The target was the peroxide stress protein YaaA from Aquificaceae.

Target sequence: MFYILPSSKKQSKMKGSQQSMPHTGFFETKAQKLVRCFSVGDDLLPVFRRFKNAFWESLEYWVLPPAVQKRIKERSLVLSPLLGIALVDSPTPKYNFGWEDECEGVKLRDFWVQDIKNLTKKLLEDKVVILFVGKKEASLLDLSTASKVITFEYYKANKKVKNPMPHRAYTLRYIAEKNLNISNLFKINFYDYTVESIQEKGRYINVLLKSEGRYI

Starting nanobody sequence: QLQLVESGGGLVQAGGSLRLSCTASGRTGTMGWFRQGPGKEREFVASIISIGGRTYYADSVKGRFTISRDNAKNTLYLQMNSLKSEDTAVYYCAKSDSLYKLSGPPPPSEYDVWGKGTRVTVSS

The predicted pose of the binder on its target:
């Protein structure tokens, strides 16, 4: 089972280990080329400390019990415009660019897409894959070899949630804490959200969560 | 392609019982029974939800009919007790692509595989 986690343009200014670029990762040599176009910070933090968008702030990885941290760490792939693909504890410098930013006339999504597709086609073969990313980031993946692909939708008082980053993080927390599989996805809850429906079409499973609109 | 085959239909006297079976050629999700009486539209009878095992019944059969399944055999059952003449119909087994639904059964439009039906006749 794999969890696909979003990138973040919003990043911590907190100082980490003094080192400008990591010497490890799936695409180390290719990532180094990006310093020709972009400034990066002079220190490294693990991704779960560096990334500060609503998903990562709501996940609060650092406060999770050690068994839950281990489960998320071992199952997660993180999308990064700087690194291509990273792990939750991969060292990363601070950067302020995204997939639509360009290096020498090429968008970073186009710079990375073939490498990301090639890696994910191999890694996700015959796996259950859970997406915690939006459609734009999901389009970077090759999901054709996965056994199942799980997606979530959220409705607050019968209105579709437009930017569900906190909701995805709380969903991941619940799944990882309870070590859920497909047969138990109906148990997901947080705040006043509960599972309303689960639909399967081929390899794709869509889980709809609904609230009465009391909180987020 | 998934196939559904009903059996167990027949002639029975009012007050009697029948048990319908639906054998699937593969794994199924949410399953349901529907029926179509003479000159009537197809109507919902009962369903059993794939995940969580929740069951639903039409008001007209509640307390008299019991839906169940054996996942190991890919078989759906409908135990029909206290049969009435109004229960005379062709009974259809159907599969939905819904794995779970909290607020009642999947609507008929969400059932994508149907059996050929089995005839039940309840004589007075």
């Amino acid at each position: 089972m794999f969890y696909i986690l979003p990138s973040s343009k919003k990043q911590s200014k907190m100082k980490g280990s003094q080192q400008s670029m990591p010497h490890t990762g799936f695409f180390e040599t290719k990532a180094q080329k990006l310093v020709r176009c972009f400034s990066v910070g002079d220190d490294l933090l693990p991704v779960f400390r560096r990334f500060k968008n609503a998903f990562w702030e709501s996940l609060e990885y650092w406060v999770l019990p050690p068994a839950v941290q281990k489960r998320i760490k071992e199952r997660s792939l993180v999308l990064s415009p700087l690194l291509g693909i990273a792990l939750v504890d991969s060292p990363t410098p601070k950067y302020n660019f995204g997939w639509e930013d360009e290096c020498e006339g090429v968008k970073l999504r186009d710079f990375w897409v073939q490498d990301i597709k090639n890696l994910t086609k191999k890694l996700l073969e015959d796996k259950v894959v859970i997406l915690f990313v939006g459609k734009k980031e999901a389009s970077l993946l090759d999901l054709s070899t996965a056994s199942k692909v799980i997606t979530f939708e959220y409705y607050k008082a019968n209105k579709k949630v437009k930017n569900p980053m906190p909701h995805r993080a709380y969903t991941l927390r619940y799944i990882a804490e309870k070590n859920l599989n497909i047969s138990n996805l109906f148990k997901i809850n947080f705040y006043d959200y509960t599972v309303e429906s689960i639909q399967e079409k081929g390899r794709y499973i869509n889980v709809l969560l609904k609230s009465e609109g009391r909180y987020i | 392609q998934l196939q559904l085959v009903e059996s167990g239909g027949g002639l029975v006297q009012a007050g009697g019982s029948l048990r319908l079976s639906c054998t699937a050629s593969g794994r199924t999700g949410t399953m349901g029974w529907f029926r179509q009486g003479p000159g009537k539209e197809r109507e919902f009878v009962a369903s059993i939800i794939s995940i969580g095992g929740r069951t639903y019944y039409a008001d007209s059969v509640k307390g008299r009919f019991t839906i169940s399944r054996d996942n190991a055999k890919n078989t759906l059952y409908l135990q029909m007790n206290s049969l009435k003449s109004e229960d005379t119909a062709v009974y259809y087994c159907a599969k939905s692509d819904s794995l779970y639904k909290l607020s009642g059964p999947p609507p008929p439009s969400e059932y994508d595989v149907w059996g050929k039906g089995t005839r039940v006749t309840v004589s007075s």

All structures and outcomes described here were predicted computationally, and none was verified by experiment.

The first mutant, L99N/Y100V (numbered sequentially along the chain), changed neighbouring residues in the nanobody's CDR3. Neither had assignable contacts, because the starting design, which served as the incumbent, could not be placed reliably on the target. The mutant ranked worse, and its placement was also uncertain. Both mutations removed hydrophobic surface, but there was no dependable structure to show whether that mattered.

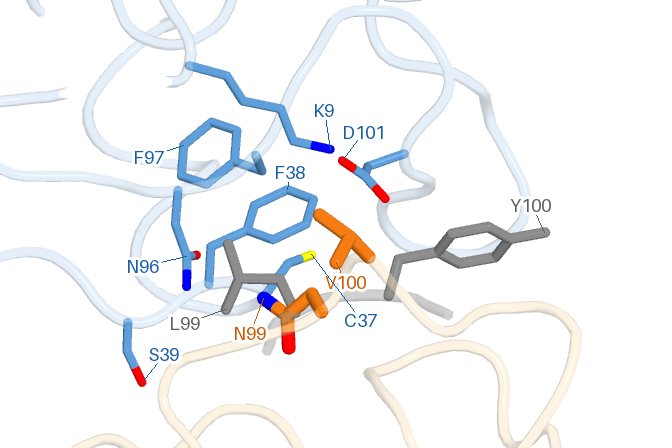
L99N/Y100V near target C37, F38 and F97, with the old binder laid onto the new pose, old side chains in gray, new ones in orange and target residues in blue. Here and below, any dashes link polar atoms that lie close in one sampled model; the discussion ignores those that don't recur across predictions.

L99N alone put a polar amide in place of the leucine, whose partners were unknown, and left the nanobody's Y100 intact. It was predicted to be deleterious. No trustworthy pose emerged, though the comparison suggested that position 99 preferred a nonpolar side chain to a polar one of similar size.

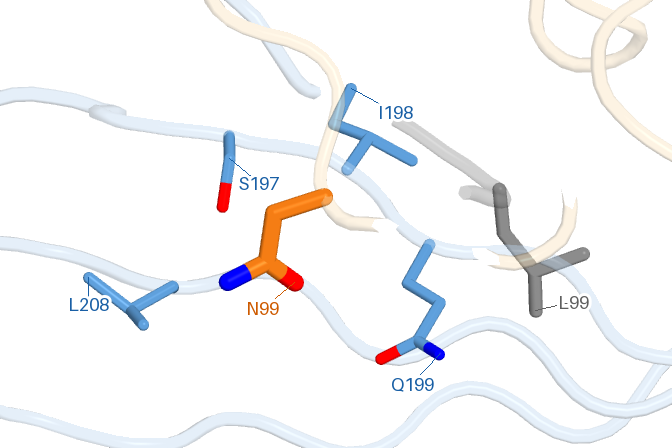
L99N with target S197, I198, Q199 and L208, the old binder superimposed on the new pose.

I51F/Y100N added an aromatic ring in CDR2 and removed one from CDR3, again at positions without defined contacts. This combination ranked below the incumbent. Its binding mode remained unresolved, and the effects of the two mutations could not be separated.

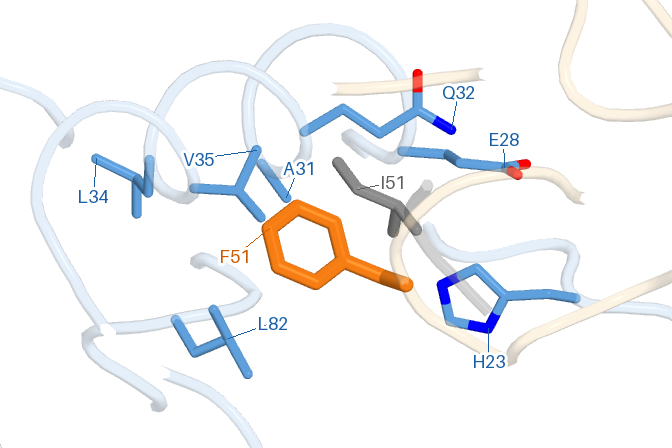
I51F with target E28, A31, Q32 and V35, the old binder laid onto the new pose.

In S98G/Y100R, a serine became a flexible glycine and the tyrosine a long, positively charged arginine. Neither original residue had an established partner. The pair was expected to hurt, and with the nanobody still not convincingly docked, contacts offered no explanation.

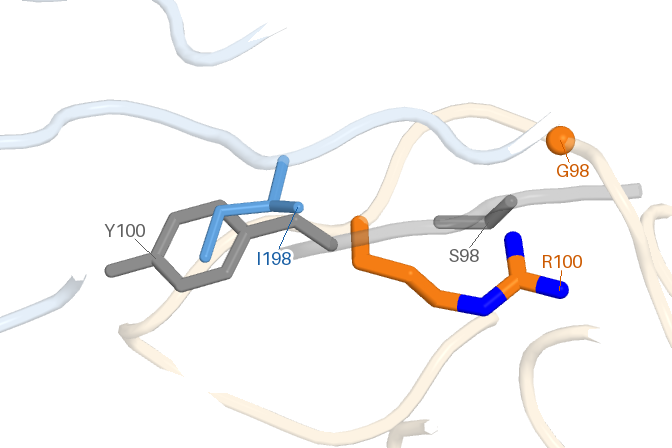
S98G/Y100R beside target I198, with the old binder overlaid on the new pose.

G52S/Y100F was chemically conservative, giving a CDR2 glycine a small side chain and taking the hydroxyl off the tyrosine, both in surroundings that were still undefined. The mutant ranked worse. It had no reliable pose, and the cost could have come from either position.

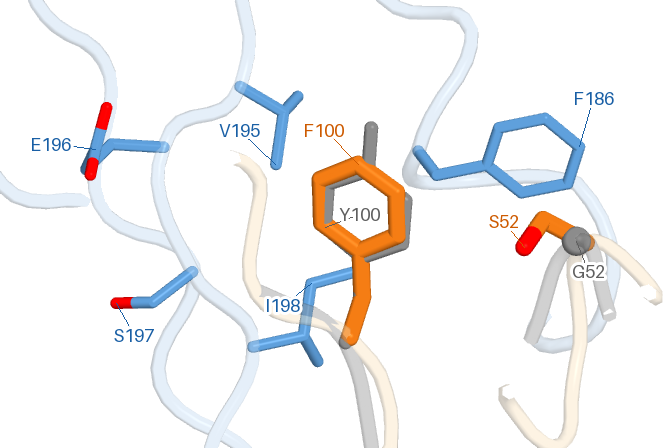
G52S/Y100F with target F186, V195, E196, S197 and I198.

D97M/Y100V replaced an acidic CDR3 residue with methionine and the tyrosine with valine; what the old side chains touched was unknown. The prediction was for reduced affinity. The orientation stayed uncertain, and the accompanying loss of the ring made it impossible to judge the methionine on its own.

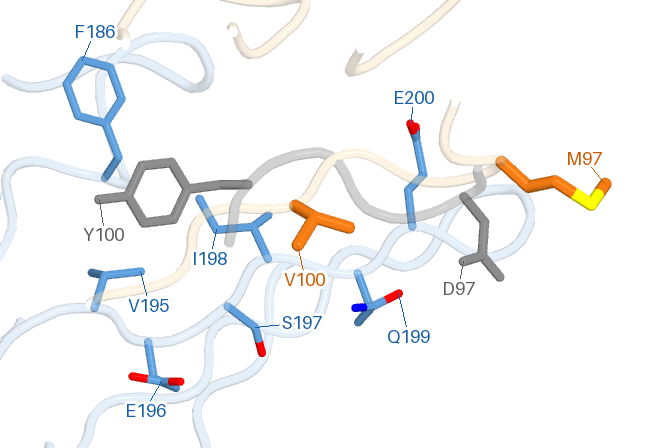
D97M/Y100V alongside target F186 and residues V195 to E200.

D97S/L102D effectively moved a negative charge along CDR3, between positions with no assigned contacts. It ranked worse, so the starting design remained the incumbent. Again there was no credible pose, and any effect of removing one aspartate was entangled with that of adding the other.

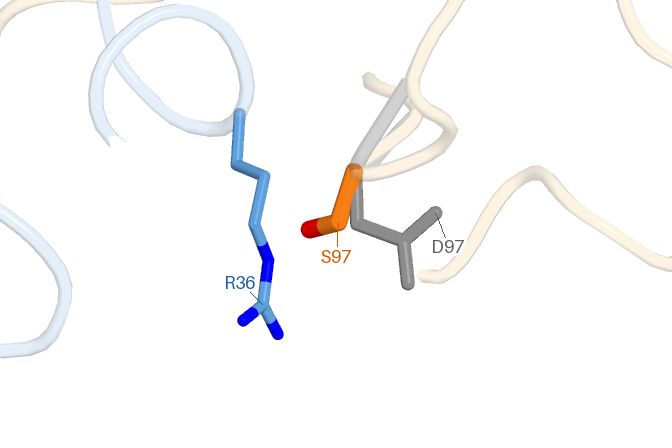
D97S near target R36, with the old binder laid onto the new pose.

D97N exchanged the same aspartate, still without a known partner, for its neutral amide. The mutant ranked better and became the incumbent. The nanobody now had a well-defined pose, in which the backbone of N97 hydrogen-bonded to the backbone of E200 in a target strand. Because the mutation preserved the side chain's shape, a plausible reason was relief of charge repulsion near that glutamate. The earlier D97M and D97S had also removed the charge, but their companion mutations may have masked any benefit.

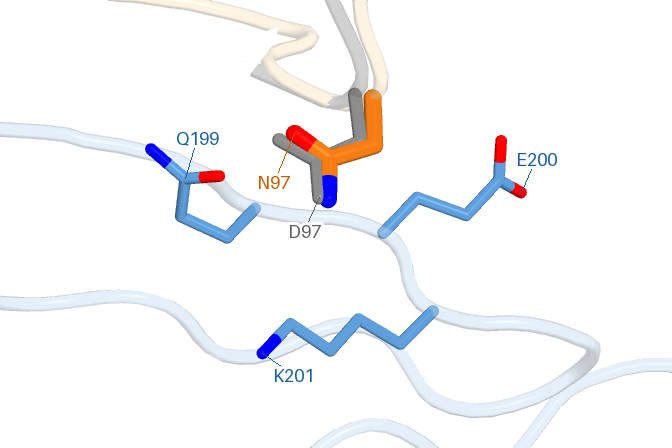
D97N with target Q199, E200 and K201.

I49S/S98H was made on this background. The nanobody's I49 had no persistent contact with the target, while S98 only grazed target I198 and Q199. The pair was predicted to be beneficial, and both mutations were carried forward. S49 likewise made no lasting contact, but H98 lay against target Q199 and hydrogen-bonded to it. Elsewhere, nanobody K101 gained a salt bridge to target E196, while I51 and Y100 lost their packing against target I182 and S197, respectively. Better coverage of Q199 by a ring was the most obvious explanation, although an indirect contribution from I49S could not be excluded.

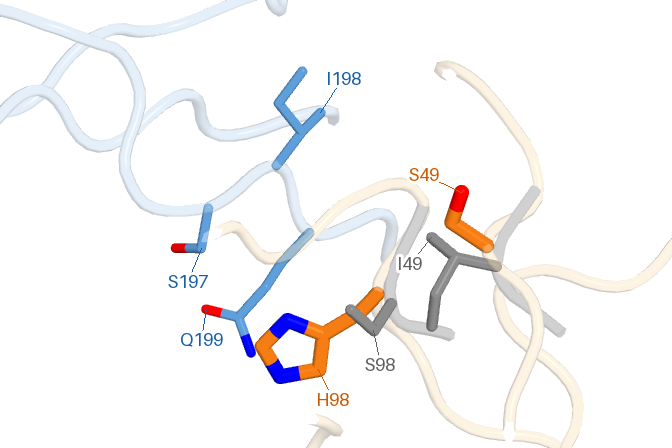
I49S/S98H with target S197, I198 and Q199.

N97H/Y100M altered residues that both paired with the target's main chain. N97 bonded to the backbone of target E200 and leaned on K201; Y100 bonded to the backbone of target I198 and packed against F186, V195 and I198. The mutant ranked far worse and could no longer be placed with confidence. Methionine may have been a poor substitute for a flat ring on that hydrophobic patch, or histidine may have fitted badly at 97, or both.

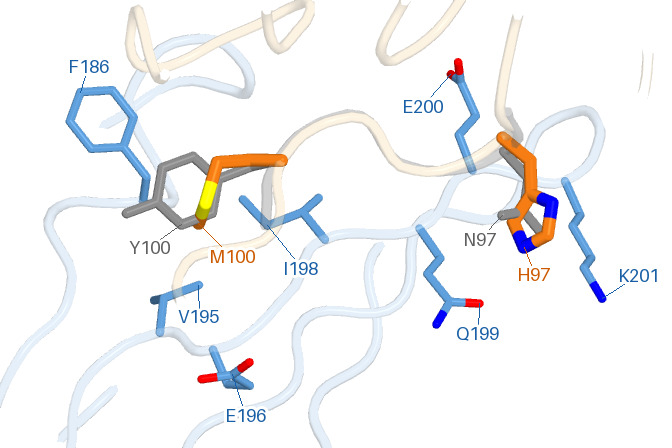
N97H/Y100M with target F186, V195, I198, E200 and K201.

N97S/H98F shortened the residue beside target E200 and K201, and put phenylalanine in place of the histidine that packed against and hydrogen-bonded to target Q199. The combination was expected to enhance affinity and took over as the incumbent. S97 kept the backbone bond to E200 and the contact with K201, and now also touched Q199 and hydrogen-bonded to it. F98 lay across target S197 and Q199, while the salt bridge from nanobody K101 to target E196 disappeared. The two positions seemed to have divided the work, with serine supplying the polar partner for Q199 and the phenyl ring covering more of the strand, but neither mutation was tested alone.

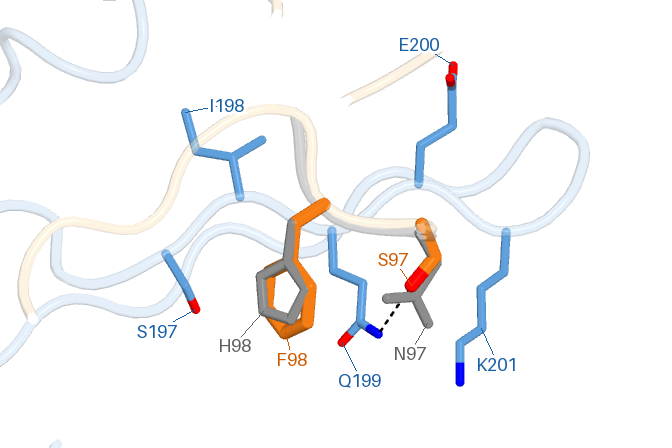
N97S/H98F along target residues S197 to K201.

F98W enlarged the ring that rested on target S197 and Q199. It was predicted to be strongly deleterious. Tryptophan still reached both residues, but nanobody S97 no longer packed against Q199, E110 lost its hydrogen bond to that same glutamine, and S103 lost a backbone hydrogen bond to target E196. The indole probably kept its own contacts at the price of displacing the surrounding loop. Histidine and phenylalanine had both been accommodated here, which pointed to a size limit of about a single ring.

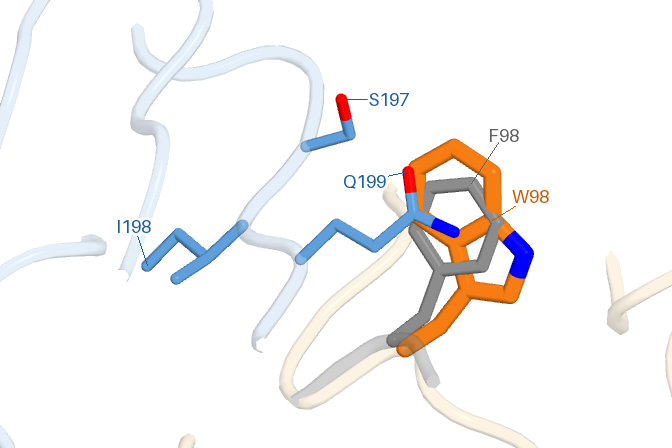
F98W with target S197, I198 and Q199.

Y100V/K101V placed consecutive valines in CDR3. In the incumbent, Y100 contacted target F186, V195, E196 and I198, whereas K101 merely brushed target E196 and S197. The mutant ranked worse. V100 retained the backbone bond and packing with I198 but reached none of the tyrosine's other partners, and V101 remained as peripheral as the lysine. Nanobody L102 gained contact with target V195, but the S97 packing and the S103 and E110 bonds disrupted by F98W were lost here too. Most likely valine was too short to span the patch between the target strand and the helix carrying F186, though K101V may have contributed.

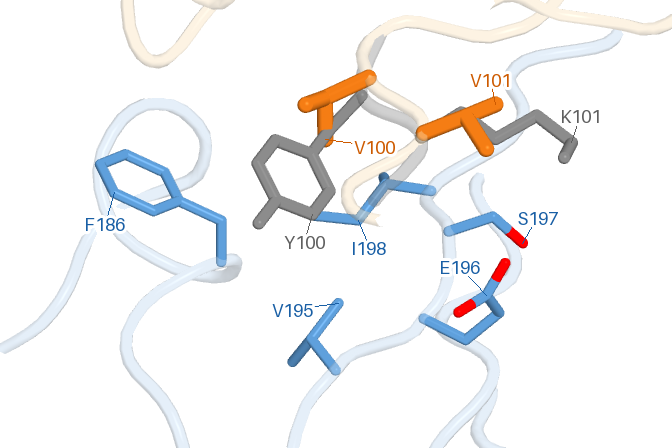
Y100V/K101V with target F186 and residues V195 to I198.

L102N/E110K changed a leucine that packed against target E196 and paired with its backbone, and reversed the charge of a glutamate that hydrogen-bonded to target Q199. Together they were expected to reduce affinity. N102 preserved both of the leucine's interactions, but K110 had no stable partner on the target. Nanobody S97 also stopped packing against Q199, while L99 picked up target I205. Weaker engagement of Q199 looked like the main cost, although retained contacts did not prove the asparagine harmless.

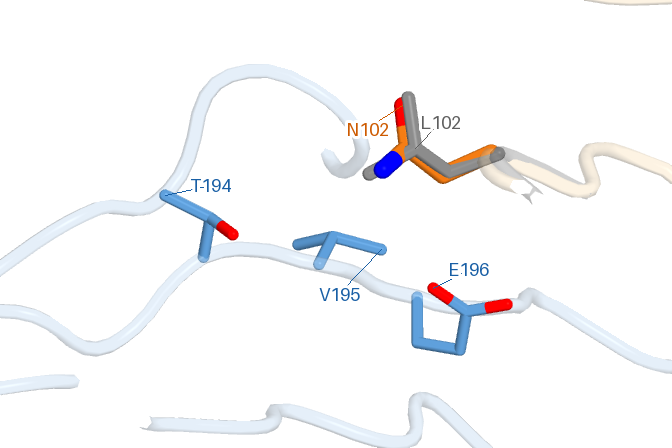
L102N beside target T194, V195 and E196.

Y100R, now on its own, replaced the tyrosine that lay against target F186, V195, E196 and I198. This mutant ranked far below the incumbent. Arginine kept the backbone bond to I198 but packed only against F186. The main-chain pairing was evidently not enough: a flexible, charged side chain presumably could not cover this largely nonpolar surface as the ring did, and it formed no salt bridge with the nearby target E196 in compensation.

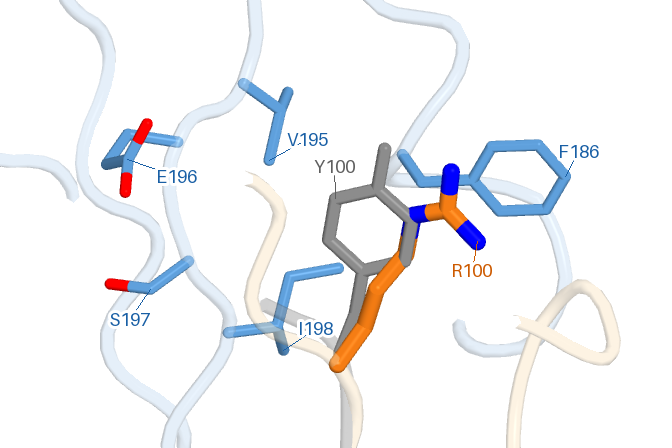
Y100R with target F186, V195, E196 and I198.

G52T/S97G added a side chain in CDR2 and removed one in CDR3. G52 had only a glancing contact with target F186, while S97 hydrogen-bonded to target Q199, packed against Q199 and K201, and paired with the E200 backbone. The mutant was predicted to be deleterious. T52 packed against F186, but G97 retained only the backbone bond. Nanobody Y100 gained contact with target S197, and S103 lost its backbone bond to target E196. Losing the serine's interactions and crowding F186 were both plausible causes.

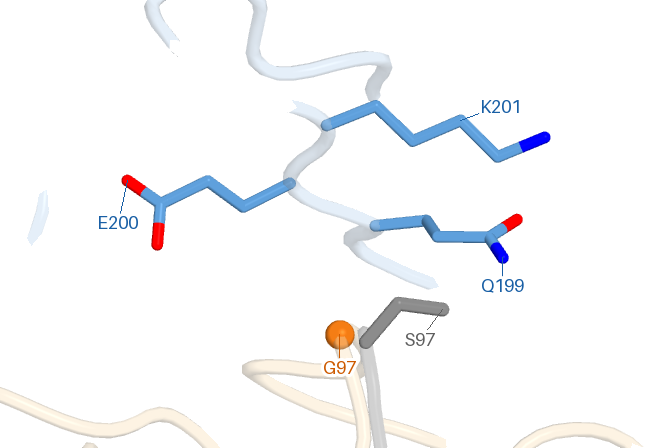
S97G with target Q199, E200 and K201.

G52I put a branched hydrophobic residue in place of the glycine at the edge of target F186, with nanobody S97 left intact. It ranked far worse. I52 did pack against the phenylalanine, and Y100 again gained target S197, but I51 lost contact with target S183 and S103 lost its backbone bond to target E196. The shared changes with the threonine mutant suggested that bulk at 52 shifted the nanobody, costing more than the added contact returned. Glycine may also have allowed a loop conformation that β-branched residues disfavor.

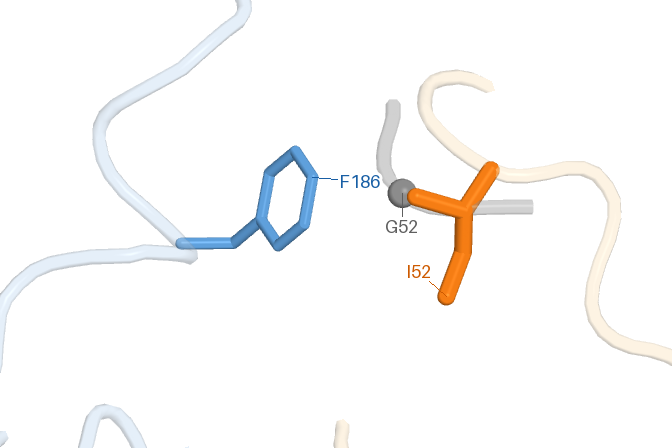
G52I beside target F186.

Y100N/L102K introduced polar side chains in place of the tyrosine on the target's F186, V195 and I198 patch and the leucine against target E196. The pair was expected to hurt. N100 kept only the packing and backbone bond with I198, and nanobody I51 lost contact with target F186. K102 preserved the leucine's interactions and added a hydrogen bond to target T194. That bond apparently could not offset the loss of the ring, a reading consistent with the valine and arginine mutants at position 100.

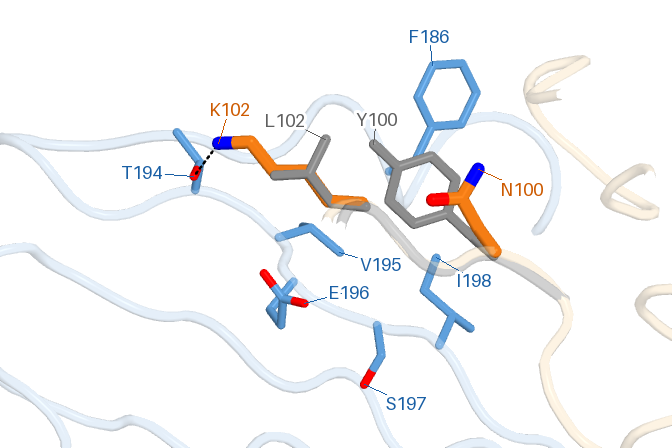
Y100N/L102K with target F186 and residues T194 to I198.

The best design overall was the incumbent established by N97S/H98F. It differed from the start by I49S/D97S/S98F, ranked far better, and had a confidently predicted interface.

Final nanobody sequence: QLQLVESGGGLVQAGGSLRLSCTASGRTGTMGWFRQGPGKEREFVASISSIGGRTYYADSVKGRFTISRDNAKNTLYLQMNSLKSEDTAVYYCAKSSFLYKLSGPPPPSEYDVWGKGTRVTVSS

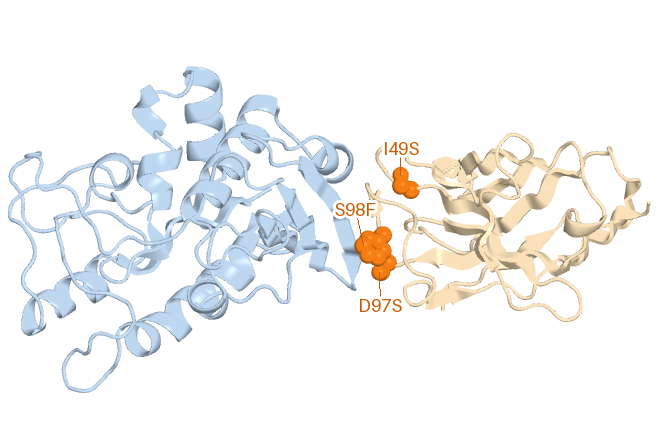
The whole final complex, with the target in pale blue, the nanobody in pale orange and the side chains that differ from the start as orange spheres.

Taken together, the predictions favored a binder whose CDR3 ran along the target strand from E196 to E200. Nanobody S97 paired with the backbone of target E200, L99 and Y100 with that of I198, and L102 with that of E196, where S103 added further hydrogen bonding. On this frame, the preferred residue at 97 was small, neutral and polar, and at 98 a single aromatic ring; together with nanobody E110, these engaged target Q199. Leucine suited position 99, against target I198 and E200. Tyrosine at 100 covered the hydrophobic patch of target F186, V195 and I198, and every mutant that replaced it ranked worse, although most carried a second mutation. In CDR2, the favored arrangement was I51 against S183 and F186 of the target helix, with glycine beside it at 52.

The predictions argued against aspartate at 97, tryptophan at 98, asparagine at 99, short or charged side chains at 100 and branched bulk at 52, and less certainly against reversing the charge at 110. An added local contact was not expected to help when it came at the expense of the strand's hydrogen bonds or the tyrosine's packing.